Minibinder variants against a VRR-NUC domain-containing protein

Target, a VRR-NUC domain-containing protein from Sphingomonadales: MNAAHTDLVRNILLTISPLGLCWSNDTPGLAYTREGKPFKSGLTGSSDILACIKGRFIGIECKTGKGSLSTPQRRFRDAVLRNEGIFIEARSVDDVVATLKMEGLA

Starting binder: QYSAEDKRRFRDEFQRAIGAGDDEELLRLADEYPGLDADFDVERLEAARRRFRREYRREGISEEERQAFARLYLVSERLLQ

Computed backbone of the complex, before any changes:
């Protein structure tokens, strides 16, 4: 995770925290016990920021480079959308603000 | 800071793009001149805002398009303030 990505995550959290419950979702992936045994930590592909605002589940994937959504990230997006949640691929704080306003949450 | 001439030019370009339905140009202008304060034809801007909202909710819209219309709605809201 680079500095620009970290800054974007922080700025989004600062902006939306007055609106409801939100938090930085540590990047899920393989983790290891003290004995070195692998186990899955978190939900693969889940977004960088998760939130619940006025009963709406929101996943925010922060992108600061040219990359597109990975296959696990697309699967997570599709699951969120199927369940009437909101998914945002955010390259700026305004990407988040714009969608939240359209959804009546800001 | 923007001069009065710059504000008029941005206003004219933005209103032209609204009239032409040129959403890509609208997004470009919004990115170049965020927060620019200018006099606008409020009736025309509100008509565009109704279209942006309609498009955001359109069945089958791609996620990329949906976010673009949300962004246009936000930019136009700020121009009305």
């Amino acid at each position: 995770m680079n500095a620009a990505h970290t800054d974007l995550v922080r700025n989004i959290l600062l902006t939306i925290s007055p609106l409801g419950l939100c938090w930085s979702n540590d990047t899920p992936g393989l983790a290891y016990t003290r004995e070195g045994k692998p186990f899955k930590s978190g939900l693969t592909g889940s977004s960088d920021i998760l939130a619940c605002i006025k009963g709406r589940f929101i996943g925010i994937e922060c992108k600061t480079g040219k990359g597109s959504l990975s296959t696990p990230q697309r699967r997570f997006r599709d699951a969120v959308l199927r369940n009437e949640g909101i998914f945002i691929e955010a390259r700026s704080v305004d990407d988040v603000v714009a969608t939240l306003k359209m959804e009546g949450l800001a | 800071q923007y001069s009065a001439e710059d504000k008029r030019r941005f206003r004219d370009e933005f209103q032209r793009a609204i009239g032409a339905g040129d959403d890509e140009e609208l997004l470009r202008l919004a990115d170049e001149y965020p927060g620019l304060d200018a006099d606008f034809d409020v009736e025309r801007l509100e008509a565009a805002r109704r279209r942006f909202r309609r498009e955001y909710r359109r069945e089958g819209i791609s996620e990329e398009e949906r976010q673009a219309f949300a962004r246009l709605y936000l930019v136009s809201e700020r121009l009305l303030q």

All structures and binding effects described here were computed rather than measured, and only experiments could confirm them.

Step 1. Binder Leu26 was mutated to Ala and Glu63 to His. Leu26, in helix 2, had no lasting contact with the target, while Glu63, in helix 4, lay against target Leu81. The variant was predicted to bind more tightly than the start and became the parent, the design on which further mutations were made. His63 rested on target Arg77 and Phe87, and Ala26 stayed out of the interface. A ring may have suited this partly apolar patch better than a carboxylate, although the two mutations were not separated.

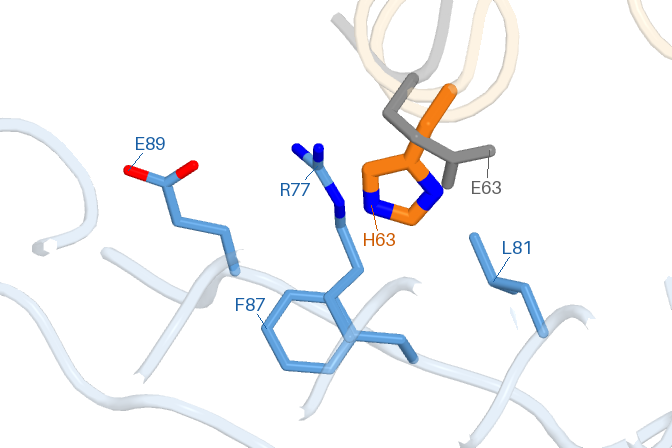
Binder Glu63 to His near target Arg77, Leu81, Phe87 and Glu89, with the old side chain in gray, the new one in orange and target residues in blue. Here and below, any dashes link polar atoms that lie close in one sampled model; the text goes by what most predictions agree on, which may be fewer bonds.

Step 2. Gln67 to Lys and Arg71 to Ser were made in binder helix 4. Gln67 had touched target Ile88 and Glu89, hydrogen bonding to the latter's backbone, and Arg71 had met target Asp94 and formed a salt bridge with Asp95. The pair was computed to be strongly unfavorable and was dropped. The variant could not be placed reliably on the target. Lysine lacks glutamine's amide and serine cannot form a salt bridge, so either loss could have been responsible.

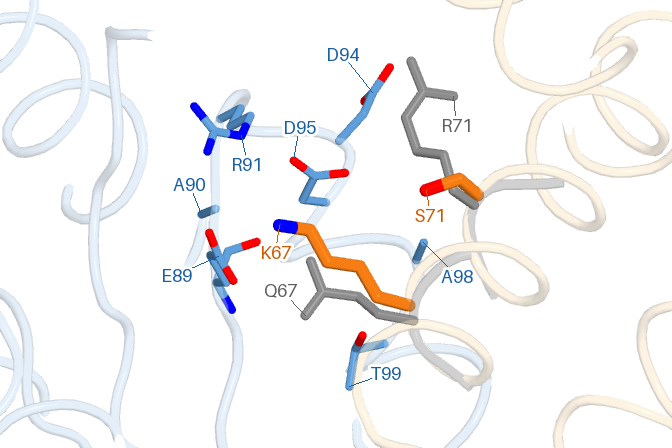
Binder Gln67 to Lys and Arg71 to Ser, overlaid on the parent's pose, near target Glu89, Asp94 and Asp95.

Step 3. His63 to Val was combined with Ala70 to Thr in binder helix 4. His63 had contacted target Arg77 and Phe87, and Ala70 sat against target Ala98. This design was expected to be a much weaker binder, so the parent was kept. Its binding geometry was uncertain. A branched, polar threonine might have crowded the close approach to target Ala98, but valine could also have contributed.

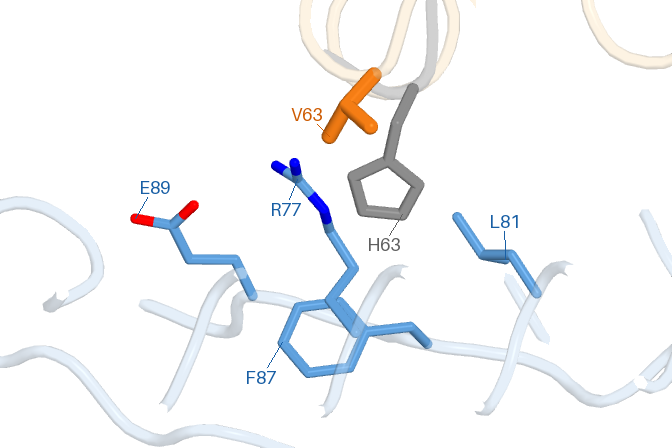
Binder His63 to Val, with target Arg77, Leu81, Phe87 and Glu89.

Step 4. The binder received Tyr56 to Asn in helix 3 and Leu74 to Met in helix 4. Tyr56 had lain across target Met102 and Glu103, hydrogen bonding to the glutamate, while Leu74 nestled among target Asp94, Val97, Ala98 and Lys101. The variant was predicted to bind far more weakly and was discarded. No dependable complex emerged. Losing the aromatic surface or putting a more flexible chain in leucine's place could each have loosened the packing.

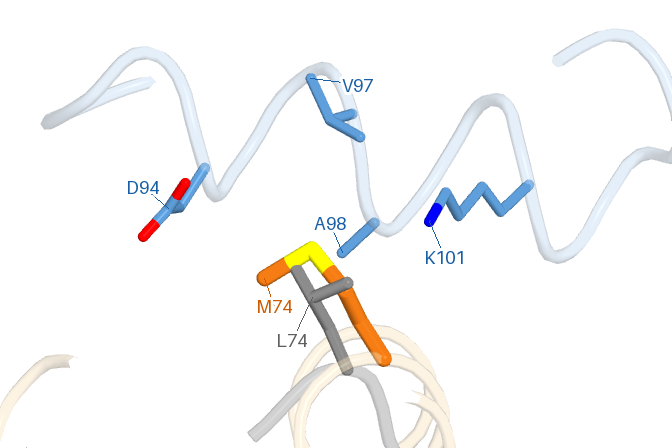
Binder Leu74 to Met among target Asp94, Val97, Ala98 and Lys101.

Step 5. Binder Tyr56 was mutated to Ile and Glu77 to Gln. Tyr56 had engaged target Met102 and Glu103, and Glu77, in helix 4, had formed a salt bridge with target Lys101. Together the mutations were computed to be highly unfavorable, and neither was retained. The variant's position on the target was unresolved. Removing both a hydrogen-bonding ring and a paired charge probably cost too much, though their shares were unknown.

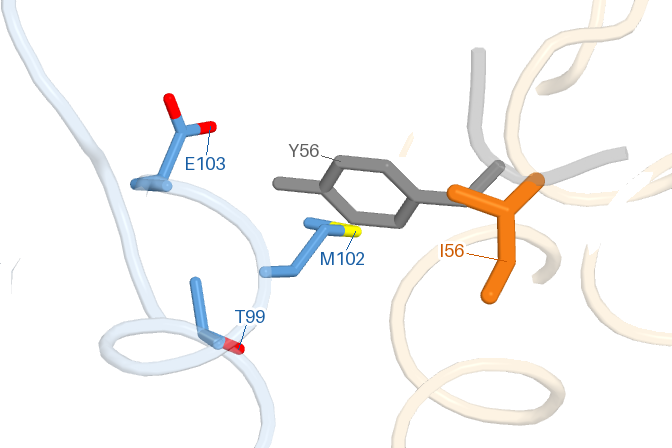
Binder Tyr56 to Ile beside target Thr99, Met102 and Glu103.

Step 6. Arg78 to His was made alone, at a position in binder helix 4 that had formed a salt bridge with target Asp94. The result was expected to be a weaker binder, and the parent stood. His78 made no persistent target contact, and binder Arg71 lost its packing against target Asp95. Histidine, shorter and mostly uncharged, apparently could not replace arginine opposite this acidic patch.

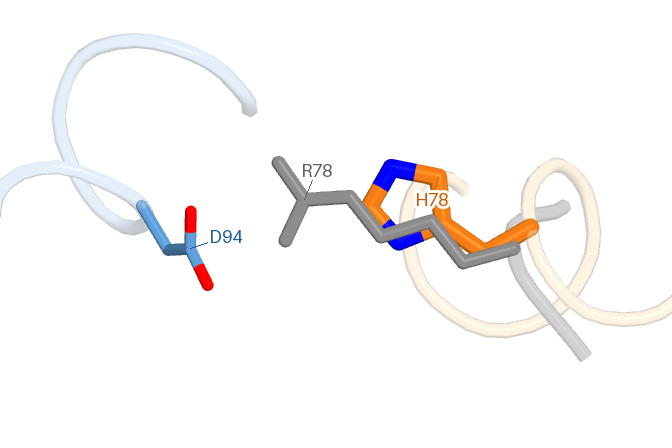
Binder Arg78 to His, with target Asp94.

Step 7. Binder Leu36 to Val was paired with His63 to Ile. Leu36 was a loop residue with no regular target partner, and His63 had touched target Arg77 and Phe87. The combination was computed to be favorable, and both mutations passed into the new parent. Ile63 lay against target Arg77 and Leu81, while Val36 remained outside the interface. Isoleucine plausibly matched the leucine and the aliphatic stem of the arginine, though an indirect effect of the loop mutation could not be excluded.

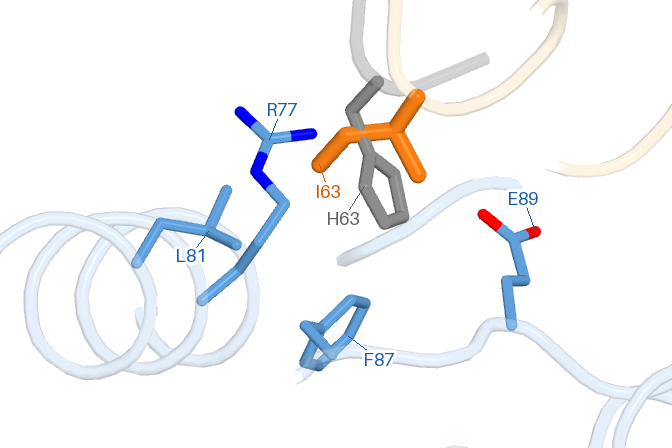
Binder His63 to Ile near target Arg77, Leu81, Phe87 and Glu89.

Step 8. The binder mutations were Arg53 to Ile and Arg71 to Glu. Arg53, in helix 3, had leaned on target Met102, and Arg71 had contacted target Asp94, Asp95 and Ala98, with a salt bridge to Asp95. Predicted to bind more weakly, the variant was set aside. Ile53 still reached target Met102 and binder Glu77 gained packing against target Lys101, but Glu71 put a negative charge beside target Asp95. Turning an attraction into a repulsion seemed the likelier cause.

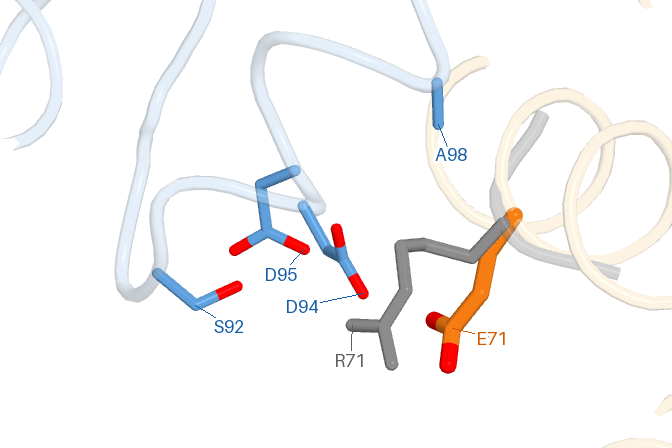
Binder Arg71 to Glu, with target Ser92, Asp94, Asp95 and Ala98.

Step 9. Binder Ala70, whose methyl group met target Ala98, was mutated to Leu. This was computed to be very unfavorable, so alanine stayed. Leu70 contacted target Thr99 instead, and the binder shifted. Its Gln67 lost target Ile88 and the hydrogen bond to the Glu89 backbone, and its Arg71 came away from target Asp94. New contacts formed from binder Pro34, Arg57 and Glu64 to target Lys66, Met102 and Arg77, respectively, but evidently did not compensate. Leucine was probably too large for the original fit.

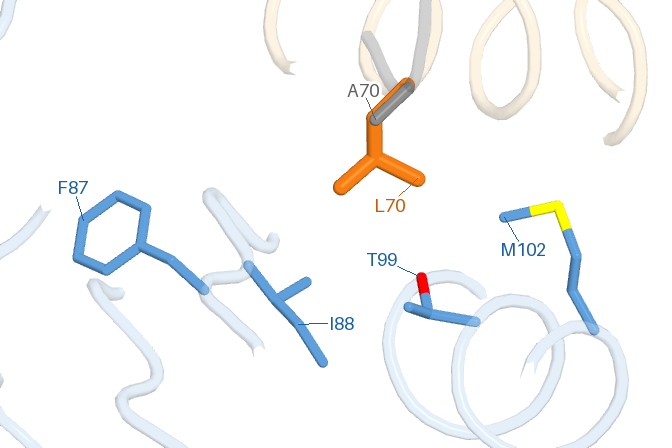
Binder Ala70 to Leu, with the parent overlaid on the new pose, near target Phe87, Ile88, Thr99 and Met102.

Step 10. Tyr56 to Phe and Leu74 to Phe were introduced into the binder. Tyr56 had touched target Met102 and hydrogen bonded to Glu103, and Leu74 had met target Asp94, Val97, Ala98 and Lys101. A much weaker binder was expected, and the parent was retained. Phe56 kept the packing without the hydrogen bond, and Phe74 lost target Asp94. Binder Arg78 lost its salt bridge, and Ile63 and Arg71 some packing, although binder Arg57 and Arg66 gained polar contacts with target Met102 and Glu103. Both the missing hydroxyl and the extra bulk at position 74 may have mattered.

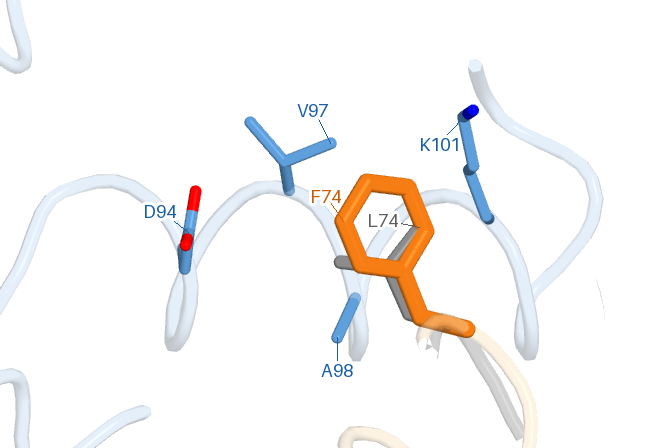
Binder Leu74 to Phe among target Asp94, Val97, Ala98 and Lys101.

Step 11. Binder Arg53 was mutated to Tyr and Gln67 to His. Arg53 had rested on target Met102, and Gln67 on target Ile88 and Glu89. The design was predicted to bind far more weakly and was not carried forward. Tyr53 kept target Met102. His67 still touched target Ile88 but hydrogen bonded to the backbone of Phe87 instead of Glu89. Binder Ile63 lost target Leu81, while binder Arg57 and Arg66 again picked up target Met102 and Glu103. The relocated hydrogen bond was a plausible cause, though it was not isolated.

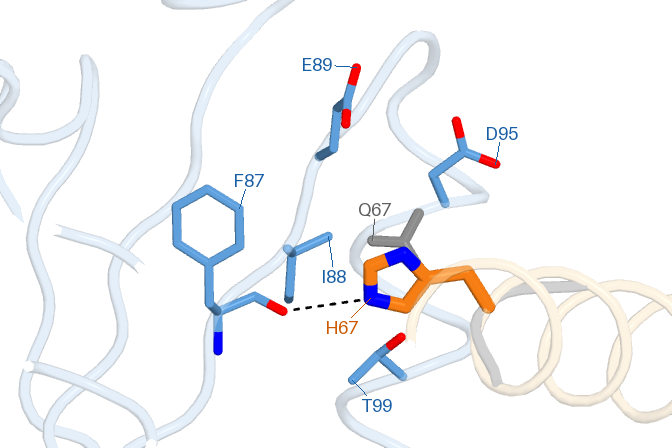
Binder Gln67 to His beside target Phe87, Ile88 and Glu89.

Step 12. Ala68 to Leu altered a residue of binder helix 4 that had no sustained contact with the target. The variant was expected to be a stronger binder and took over as the parent. Leu68 did not engage the target either, and binder Leu74 lost its contact with target Val97. The contacts did not explain the gain.

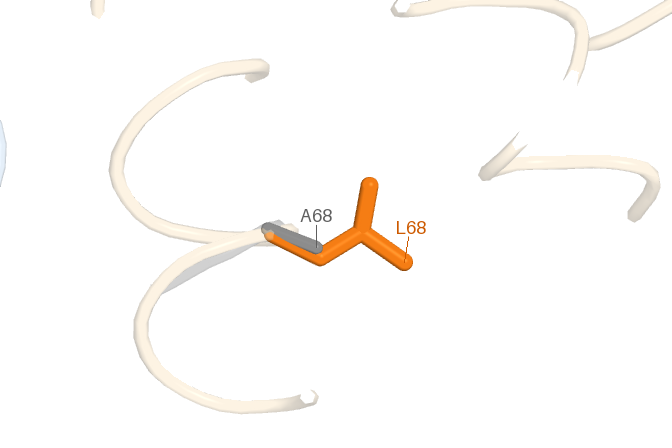
Binder Ala68 to Leu, with no target residue near enough to be drawn.

Step 13. Binder Gln67 was mutated to Glu. Its side chain had lain along target Ile88 and Glu89, with a hydrogen bond to the Glu89 backbone. The mutation was computed to be severely unfavorable and was rejected. No trustworthy placement of the binder was obtained. Glutamate has nearly the shape of glutamine, which suggested a chemical cause: it cannot donate a hydrogen bond, and it would bring negative charge close to target Glu89.

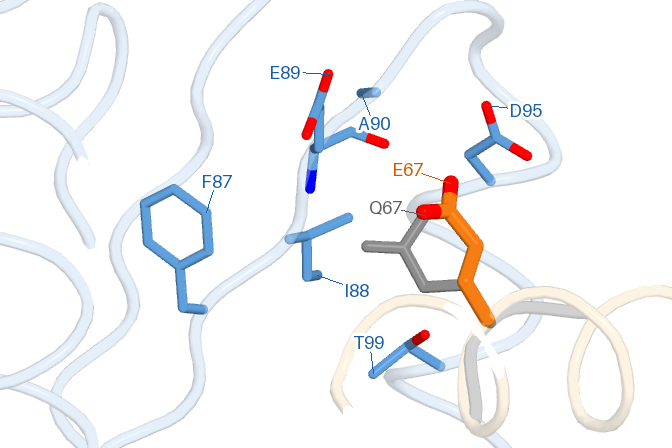
Binder Gln67 to Glu, overlaid on the parent's pose, near target Phe87, Ile88, Glu89 and Asp95.

Step 14. Pro34 to Phe, in a binder loop, accompanied Leu74 to Ala. Pro34 had no stable target contact, whereas Leu74 touched target Asp94, Ala98 and Lys101. This variant was predicted to bind much more weakly, leaving the parent in place. Its bound arrangement was too uncertain to interpret. Alanine likely left a gap against the target helix, although replacing proline could also have disturbed the loop.

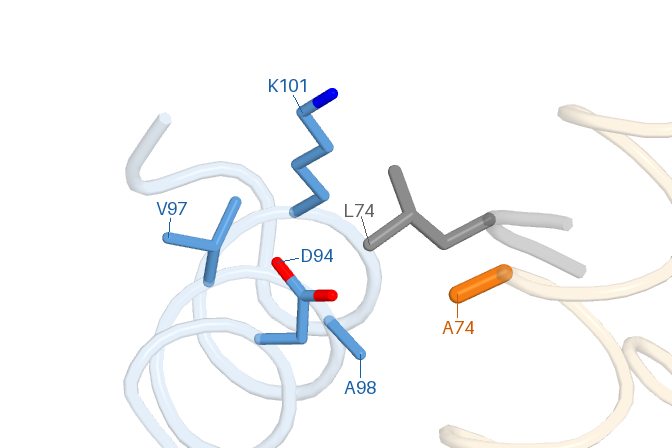
Binder Leu74 to Ala, with target Asp94, Val97, Ala98 and Lys101.

Step 15. Binder Arg53 to Tyr was combined with Gln67 to Glu. Arg53 had contacted target Met102, and Gln67 target Ile88 and Glu89. The design was expected to be a far weaker binder and was abandoned. It had no well-defined position on the target. Glu67 alone had done the same in step 13, so it was probably sufficient here, and Tyr53 offered no evident rescue.

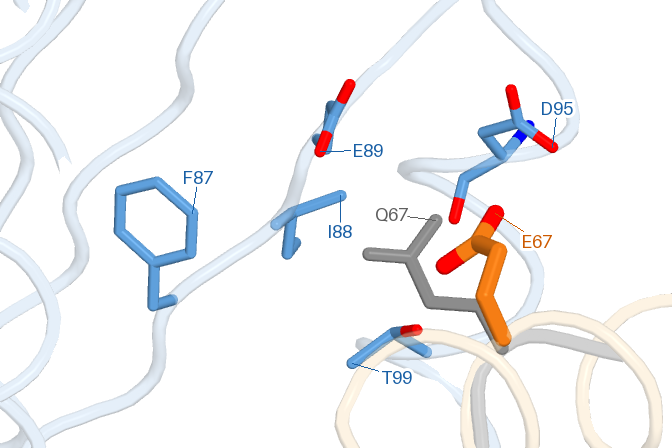
Binder Gln67 to Glu in the double mutant, overlaid on the parent's pose, near target Phe87, Ile88 and Glu89.

Step 16. The binder was given Phe10 to Val and Tyr73 to Phe. Phe10, in helix 1, lay outside the interface, and Tyr73, in helix 4, sat against target Met102. The pair was computed to be roughly neutral, and the parent was unchanged. Phe73 kept the methionine contact, and Val10 found no target partner. The ring at position 73 therefore seemed able to do its job without the hydroxyl.

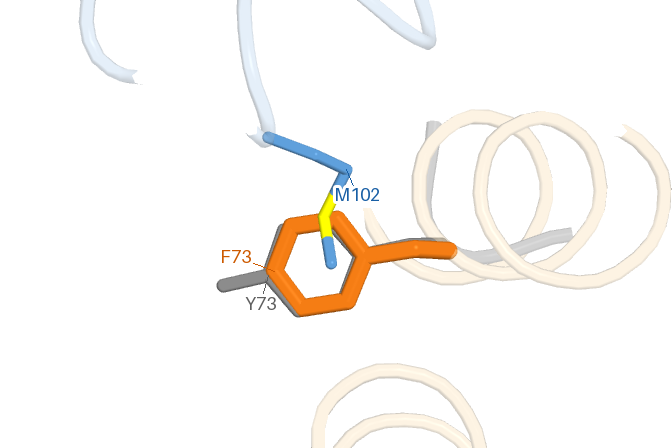
Binder Tyr73 to Phe beside target Met102.

Step 17. Arg53 to Tyr and Tyr73 to Phe replaced binder residues that both touched target Met102. The variant was predicted to bind about as tightly as the parent and was not adopted. Both new rings met the methionine, binder Arg57 gained a hydrogen bond to its backbone, and binder Leu74 regained target Val97. This apparent tolerance of Tyr53 pointed toward His67 as the main liability in step 11.

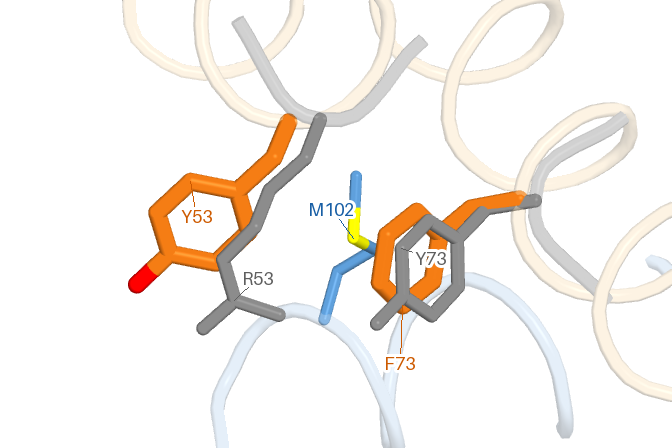
Binder Arg53 to Tyr and Tyr73 to Phe, with target Met102.

Step 18. Binder Leu74, in contact with target Asp94, Ala98 and Lys101, was mutated to Tyr. The change was computed to be unfavorable, and leucine was kept. Tyr74 touched the same residues as well as target Val97, but the salt bridge from binder Arg78 to target Asp94 disappeared. That bridge had also been lost in the Phe74 variant of step 10, suggesting that an aromatic ring here interfered with the neighboring charge pair.

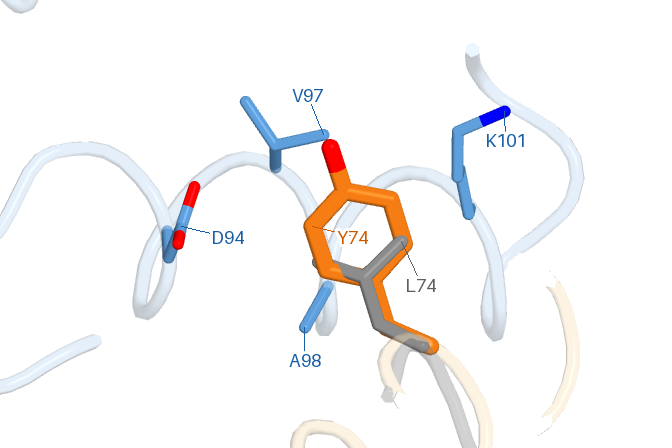
Binder Leu74 to Tyr among target Asp94, Val97, Ala98 and Lys101.

The best design overall was the parent established in step 12: QYSAEDKRRFRDEFQRAIGAGDDEEALRLADEYPGVDADFDVERLEAARRRFRREYRREGISIEERQLFARLYLVSERLLQ

It differed from the start by Leu26 to Ala, Leu36 to Val, Glu63 to Ile and Ala68 to Leu. It was predicted to bind far more tightly than the start, with a confidently modelled interface. Of the mutated residues, only Ile63 consistently touched the target.

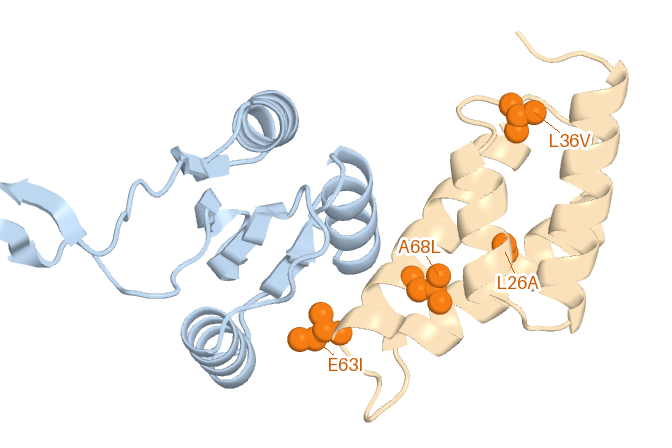
The whole final complex, with the target in pale blue, the binder in pale orange and side chains that differ from the start as orange spheres.

The predictions favored an interface carried by binder helix 4 and supported by helix 3. Single mutations gave the clearest evidence on the binder's needs: a neutral glutamine at 67 to hydrogen bond with the backbone of target Glu89, a small alanine at 70 against target Ala98, leucine at 74 against the same target helix, and arginine at 78 to reach target Asp94. Leucine was also preferred to alanine at binder position 68, for no visible reason.

Paired mutations gave less direct support for isoleucine at binder position 63 against target Arg77 and Leu81, arginine at 71 opposite target Asp95, glutamate at 77 opposite target Lys101, and tyrosine at 56 across target Met102 and Glu103. Binder positions 53 and 73 appeared more permissive, accepting tyrosine and phenylalanine, respectively, while still covering target Met102.

The predictions argued against acidic residues at binder positions 67 and 71, added bulk at 70, an aromatic ring at 74, and replacements that gave up the salt bridges. Fresh contacts elsewhere did not appear to make up for disturbing these interactions.